User: The target is a DUF6074 family protein from Brevundimonas: MAEMIPFPLAARRRFIDRQAAVALGMKADSGERHILRTVQQQADILLRKGVSPDRVHRESASLEAELRAALWRAVLTPGGAI

The starting binder is an antibody Fv: VH: QVQLQESGPGLVKPSETLSLTCTVSGFSEGYYLDHWVRQAPGKGLEWLGVIFPGGAAIYNTPFTSRLTISVDTSKNQFSLKLSSVTAADTAVYYCARTERGAIDHWGQGTLVTVSS VL: EIVLTQSPDFQSVTPKEKVTITCRASQSVENFLHWYQQKPDQSPKLLIKHVSTLESGIPSRFSGSGSGTDFTLTINSLEAEDAATYYCQQDLEPPVTFGQGTKLEIK

Modelled complex:
Amino acid sequence: MAEMIPFPLAARRRFIDRQAAVALGMKADSGERHILRTVQQQADILLRKGVSPDRVHRESASLEAELRAALWRAVLTPGGAI
Amino acid sequence: QVQLQESGPGLVKPSETLSLTCTVSGFSEGYYLDHWVRQAPGKGLEWLGVIFPGGAAIYNTPFTSRLTISVDTSKNQFSLKLSSVTAADTAVYYCARTERGAIDHWGQGTLVTVSS
Amino acid sequence: EIVLTQSPDFQSVTPKEKVTITCRASQSVENFLHWYQQKPDQSPKLLIKHVSTLESGIPSRFSGSGSGTDFTLTINSLEAEDAATYYCQQDLEPPVTFGQGTKLEIK
């Protein structure tokens, strides 16, 4: 059976930037939960679409890395902690 | 006011693991990033890595295979483990925090000597 | 990795004179460039963040300027207590990097 190959989660720039901004507006523990929940929700969507568990794991890791990079930049921007 | 203090053994044998803990007193209202930075005697500052509040870490490239940074929220601590040390790892080790856009809080530093 | 190169490595200066230290980045760091002071046997202390914003409690004789790849720390009227090593640092992207340091000494 052919493997389902999704559009890369890490390439969804506007989505990633929006979720990092949401997390930044929360207290640190709530923001961390938001990041992890976001990753899990996207992983669940991919699993329901028939993407293999191994690829879902790789996509989830890449998405979290990009969310962390966006959060890094947002935290370090002057007034960016908004 | 946030204050940071490093603790751990000052002498480590070659090939063993260097282990340090940073104890944080006080708290930050927003997001913070916690860092480990070291300084070899007479040398400049070298960034080792950072940890997010939830435990995700980013390491400087030369250290990715030897370095682990972790957090213990129940003790308000974060820690460093550097494996397979050599004399080149002798340095003053600082823990530090980015709270308001830059590294604005530093521990007082602890010298770790790698020697037989 | 973004390399920061400071100039000079060392400078001996008379009190009350103006001191200029430069930092050049190997690629643009935008405004994610900060300056630290480190006195002997002490931790680094943040002086200036984001090129030109003075940290609370830092004397107004310190100022910063520049953009992109070329940055300057200025001490307008040097005080004896300013004898220290000065570092620039970028955090536009990991890994965080520091300049090699500039040591200031009082004549």

Where do they meet?

Model: The site is mostly helical. The heavy chain covers target L24, A28, G31, E32, R68, L71 and V75, the light chain meets target R73 and L76 through P78, and both surround target W72. Numbering is sequential along each chain, not an antibody scheme. All structures and binding effects here are computed, not measured.

User: What does heavy-chain Y32N do?

Model: It is expected to reduce affinity, so the starting Fv remains the working design. Tyrosine rests against target A28, while the shorter asparagine finds no lasting partner. Heavy-chain Y31 and P53 also lose contacts around target A28 and E32, suggesting that the ring helps position its neighbours.

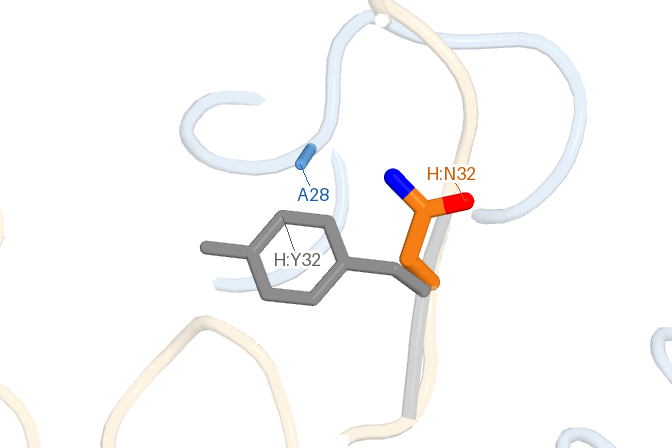
Heavy-chain Y32N beside target A28, with the old side chain gray, the new one orange and the target blue. In every panel, a dashed line is a polar contact in that particular model; the discussion ignores those that don't recur across predictions.

User: What about heavy-chain Y31W with light-chain L92V?

Model: This variant is a better predicted binder and becomes the working design. Tryptophan keeps tyrosine's packing on target L24, A28, G31, E32, L71 and V75 and adds A23 and A81. Its hydrogen bonds go to the backbone of target A23 and M26 instead of to G31 and E32. Light-chain 92 only grazes target W72 and R73 either way. Neither mutation can take the credit alone.

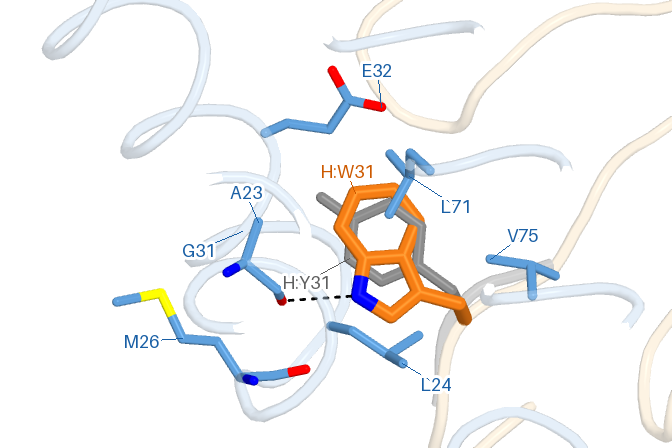
Heavy-chain Y31W among target A23, L24, M26, G31, E32, L71 and V75.

User: And heavy-chain W31Y, keeping light-chain V92?

Model: Predicted binding is about the same, and W31 stays. Tyrosine gives up target A23, L24 and M26 but covers much of the same patch and hydrogen bonds to E32. Either ring seems to serve, so light-chain L92V may have contributed to the earlier gain, though its contacts don't show how.

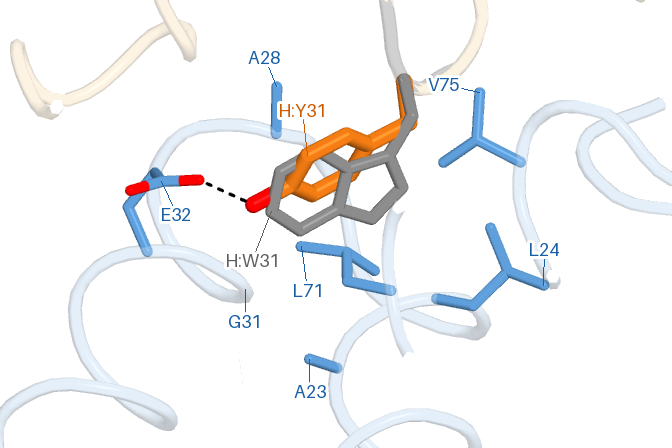
Heavy-chain W31Y among target A23, L24, A28, G31, E32, L71 and V75.

User: How does heavy-chain T98I fare?

Model: Expected affinity hardly changes, so threonine remains. Isoleucine settles against target L76, which threonine only brushes, but this extra nonpolar contact apparently adds little.

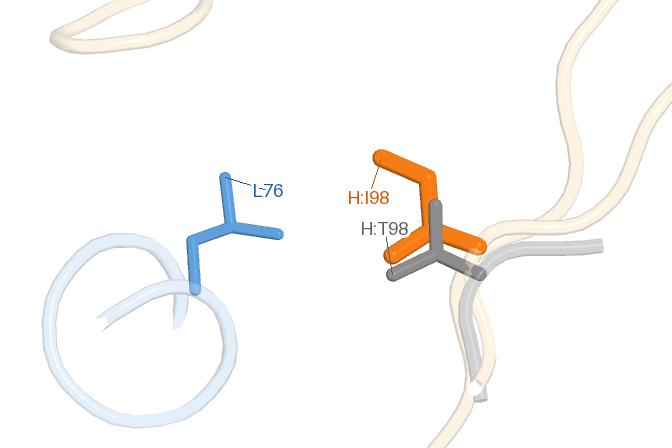
Heavy-chain T98I beside target L76.

User: And light-chain P94V?

Model: It is about as likely to bind, by the model, and is not kept. Proline and valine are both compact and nonpolar, and each lies against target W72.

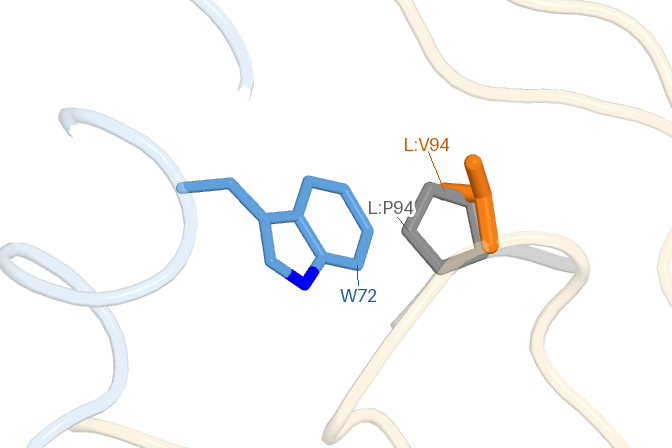
Light-chain P94V beside target W72.

User: What happens with light-chain E93M?

Model: Predicted affinity stays level, and glutamate is retained. Both side chains merely skim target W72, so the charge seems unimportant here. Heavy-chain T98 gains packing on target L76, without evident benefit.

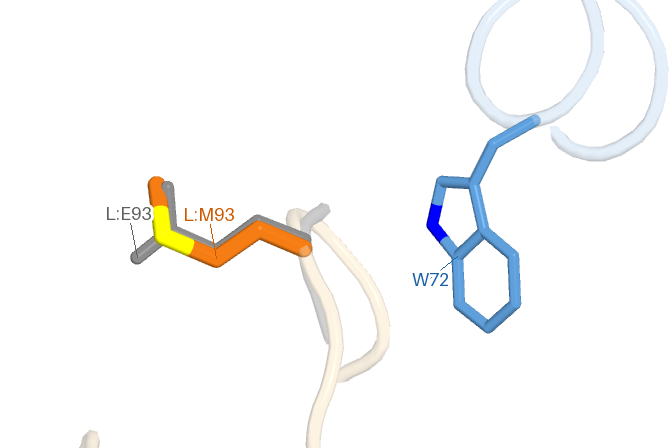
Light-chain E93M near target W72.

User: What does heavy-chain G101N do?

Model: It is expected to enhance affinity and joins the working design. Glycine scarcely reaches target V75 and L76. Asparagine hydrogen bonds to the backbone of target V75 and T77 and lies against L76 and P78, although light-chain F32 loses its contact with target T77. Where a helix gives way to a loop, as here, backbone groups often lack partners, which probably explains why an amide suits the spot.

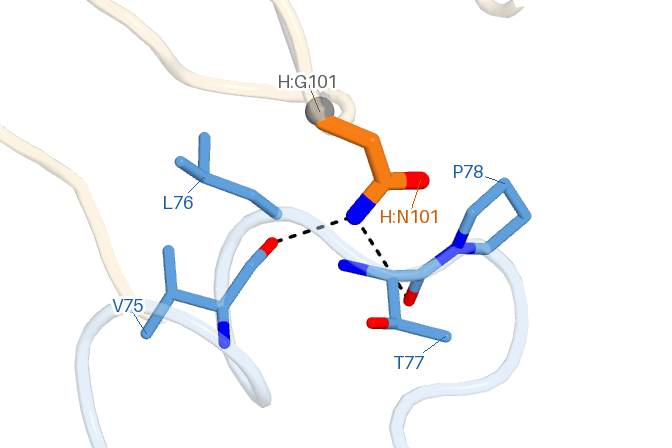
Heavy-chain G101N with target V75, L76, T77 and P78.

User: How about heavy-chain W31D?

Model: It is a poorer predicted binder, so tryptophan stays. Aspartate holds none of the ring's packing or backbone hydrogen bonds, and the Fv shifts. Heavy-chain F52 leaves target R68 and picks up L24, W72 and V75, while heavy-chain P53 and A56 lose target A28 and R68, respectively. A small, charged side chain likely cannot fill the largely nonpolar patch that accepts either tryptophan or tyrosine.

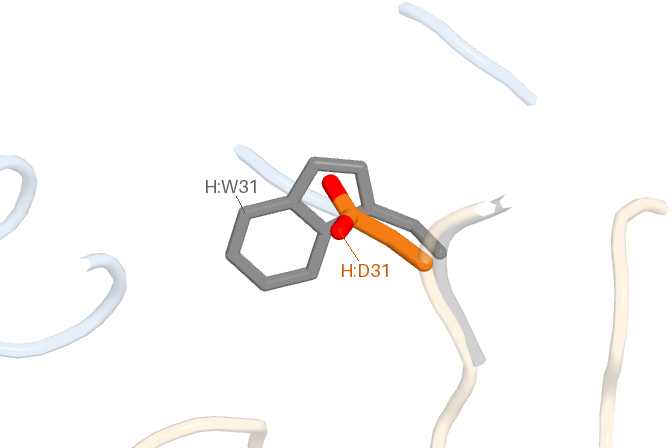
Heavy-chain W31D, with the old binder laid onto the new pose and no target residue near enough to draw.

User: And heavy-chain P53K together with light-chain E93L?

Model: The pair is predicted to bind far worse and is dropped. Beforehand, proline sits against target A28 and E32, and glutamate hardly meets target W72. The variant cannot be placed reliably, so its contacts are unknown. Since light-chain 93 tolerates methionine, losing the rigid proline is the likelier cause, but that mutation is not isolated.

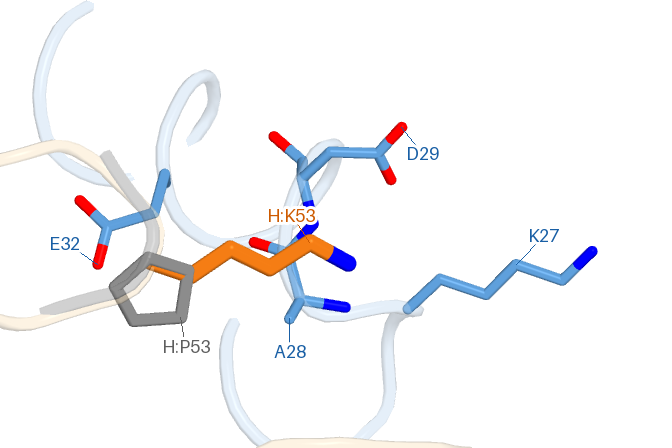
Heavy-chain P53K, laid onto the earlier design's pose, with target K27, A28, D29 and E32.

User: What about heavy-chain V50Y with light-chain V92I?

Model: This variant is far less likely to bind, by the model, and neither mutation is kept. Heavy-chain V50 presses on target W72, whereas light-chain V92 is peripheral. No dependable arrangement emerges for the variant. Tyrosine may crowd target W72, though the effects of the two mutations cannot be separated.

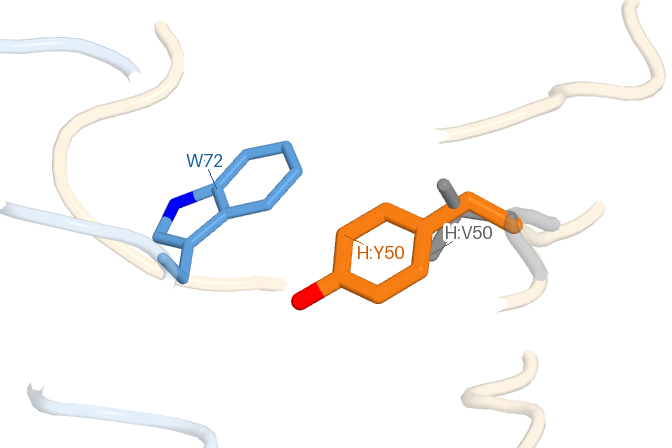
Heavy-chain V50Y beside target W72.

User: And light-chain E93A?

Model: It is predicted to bind about equally well, leaving the working design unchanged. Alanine, like glutamate and methionine, makes only glancing contact with target W72, so this side chain appears to matter little.

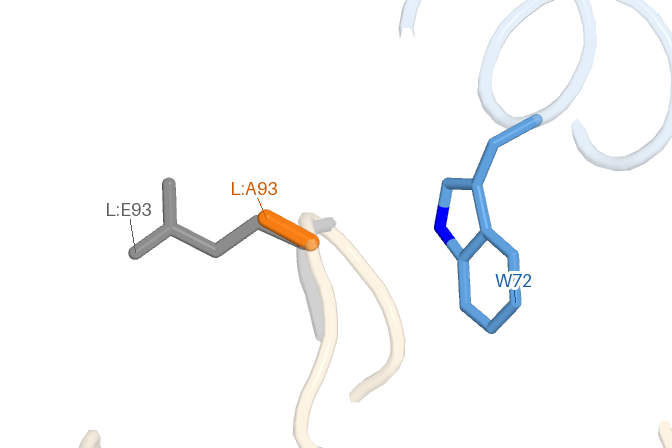
Light-chain E93A near target W72.

User: How does light-chain P94W fare?

Model: It is predicted to bind better and is carried forward. Proline touches only target W72, while tryptophan also reaches R68 and A69, and heavy-chain H35 now meets target W72 too. The broad ring spans a turn of the helix, plausibly supplying coverage that proline and valine are too small to offer.

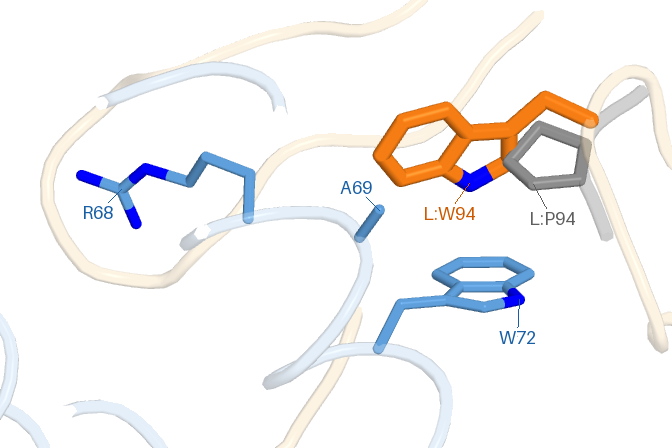
Light-chain P94W with target R68, A69 and W72.

User: What does heavy-chain F52Y do?

Model: It is expected to reduce affinity sharply, so phenylalanine stays. The original ring nestles against target R68 and L71, but the variant's placement is too uncertain to read. Perhaps the added hydroxyl lacks room or a hydrogen-bond partner.

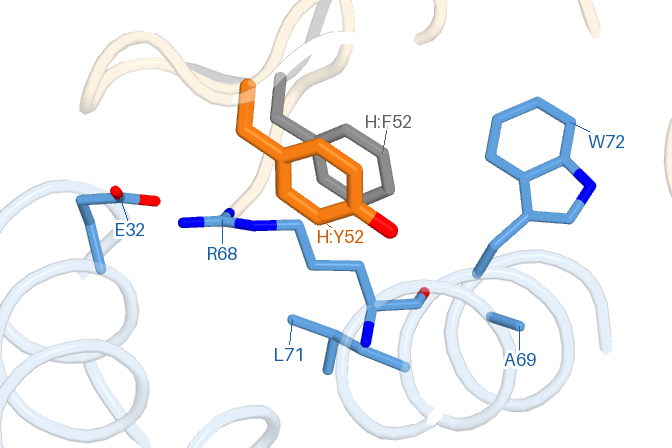
Heavy-chain F52Y with target E32, R68, A69, L71 and W72.

User: And light-chain F32Y?

Model: It is a much poorer predicted binder and is set aside. Both rings lie against target R73 and L76, and tyrosine even adds a hydrogen bond to target T77. The contacts don't explain the loss.

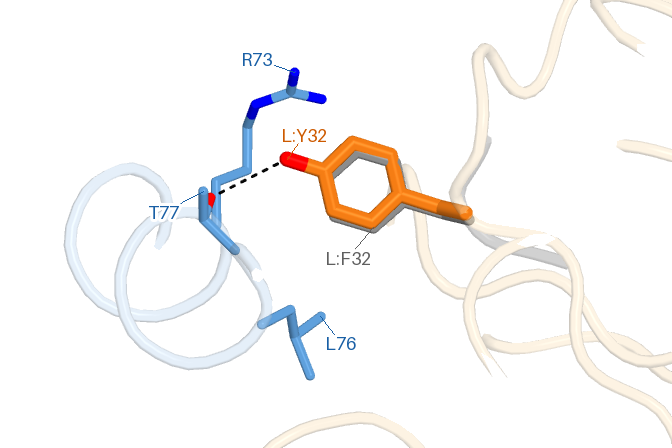
Light-chain F32Y with target R73, L76 and T77.

User: What happens with light-chain D91M?

Model: By the model, it is far less likely to bind, so aspartate remains. Methionine preserves the backbone hydrogen bond to target W72 and the contact with L76, and adds packing on W72. However, heavy-chain N101 loses its hydrogen bond to target V75 and its packing on L76. The longer side chain may disturb that neighbour.

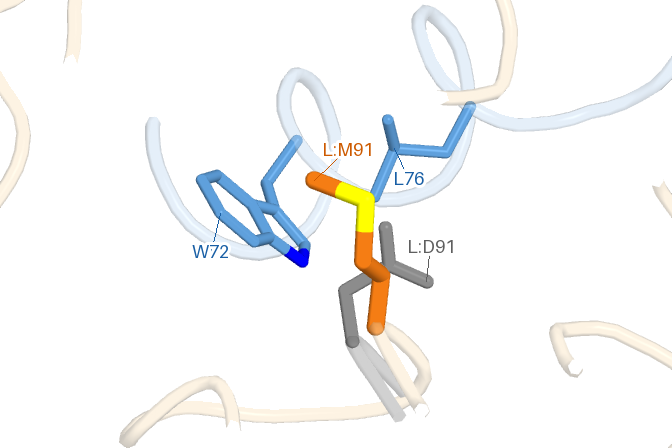
Light-chain D91M with target W72 and L76.

User: How about heavy-chain G54H?

Model: It is predicted to bind much worse and is not adopted. Glycine's backbone hydrogen bonds to target E32, while the histidine variant has no trustworthy position on the target. The loop may need glycine's small size or its unusual backbone angles.

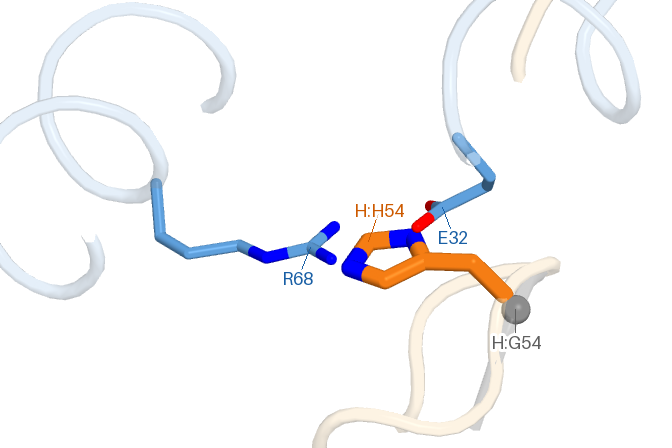
Heavy-chain G54H, laid onto the earlier design's pose, with target E32 and R68.

User: Which design comes out best overall?

Model: The one carrying heavy-chain Y31W and G101N with light-chain L92V and P94W. It is a far better predicted binder than the start, and its interface is modelled with confidence.

Its sequence is: VH: QVQLQESGPGLVKPSETLSLTCTVSGFSEGWYLDHWVRQAPGKGLEWLGVIFPGGAAIYNTPFTSRLTISVDTSKNQFSLKLSSVTAADTAVYYCARTERNAIDHWGQGTLVTVSS VL: EIVLTQSPDFQSVTPKEKVTITCRASQSVENFLHWYQQKPDQSPKLLIKHVSTLESGIPSRFSGSGSGTDFTLTINSLEAEDAATYYCQQDVEWPVTFGQGTKLEIK

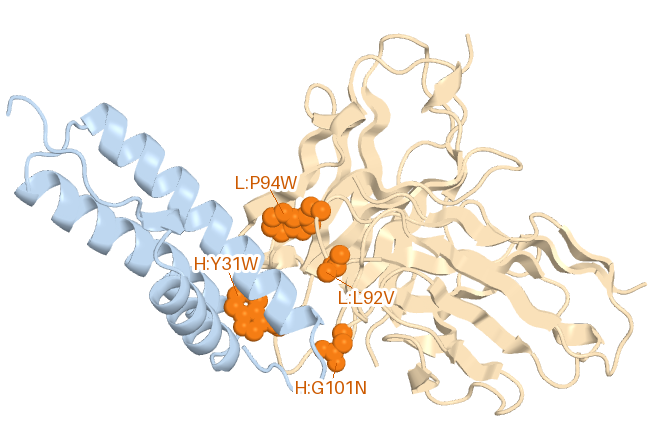
The whole final complex, target pale blue and binder pale orange, with side chains that differ from the start as orange spheres.

User: What does this target want from a binder?

Model: The predictions favor a large aromatic at heavy-chain 31, against target A28, L71 and V75, an amide at heavy-chain 101 for the backbone of target V75 and T77, and a broad ring at light-chain 94 across target R68, A69 and W72. Heavy-chain L33, H35 and V50 and light-chain V96 complete the enclosure of target W72, while light-chain E30 forms a salt bridge with target R73.

They also favor keeping heavy-chain Y32, F52 and G54 and light-chain F32 and D91, and probably heavy-chain V50 and P53, whose evidence comes from paired mutations. Heavy-chain 98 and light-chain 93 look more forgiving. The changes to avoid are a small acid at heavy-chain 31 and extra bulk at heavy-chain 52 or 54 or light-chain 32 or 91, even just a hydroxyl on either phenylalanine.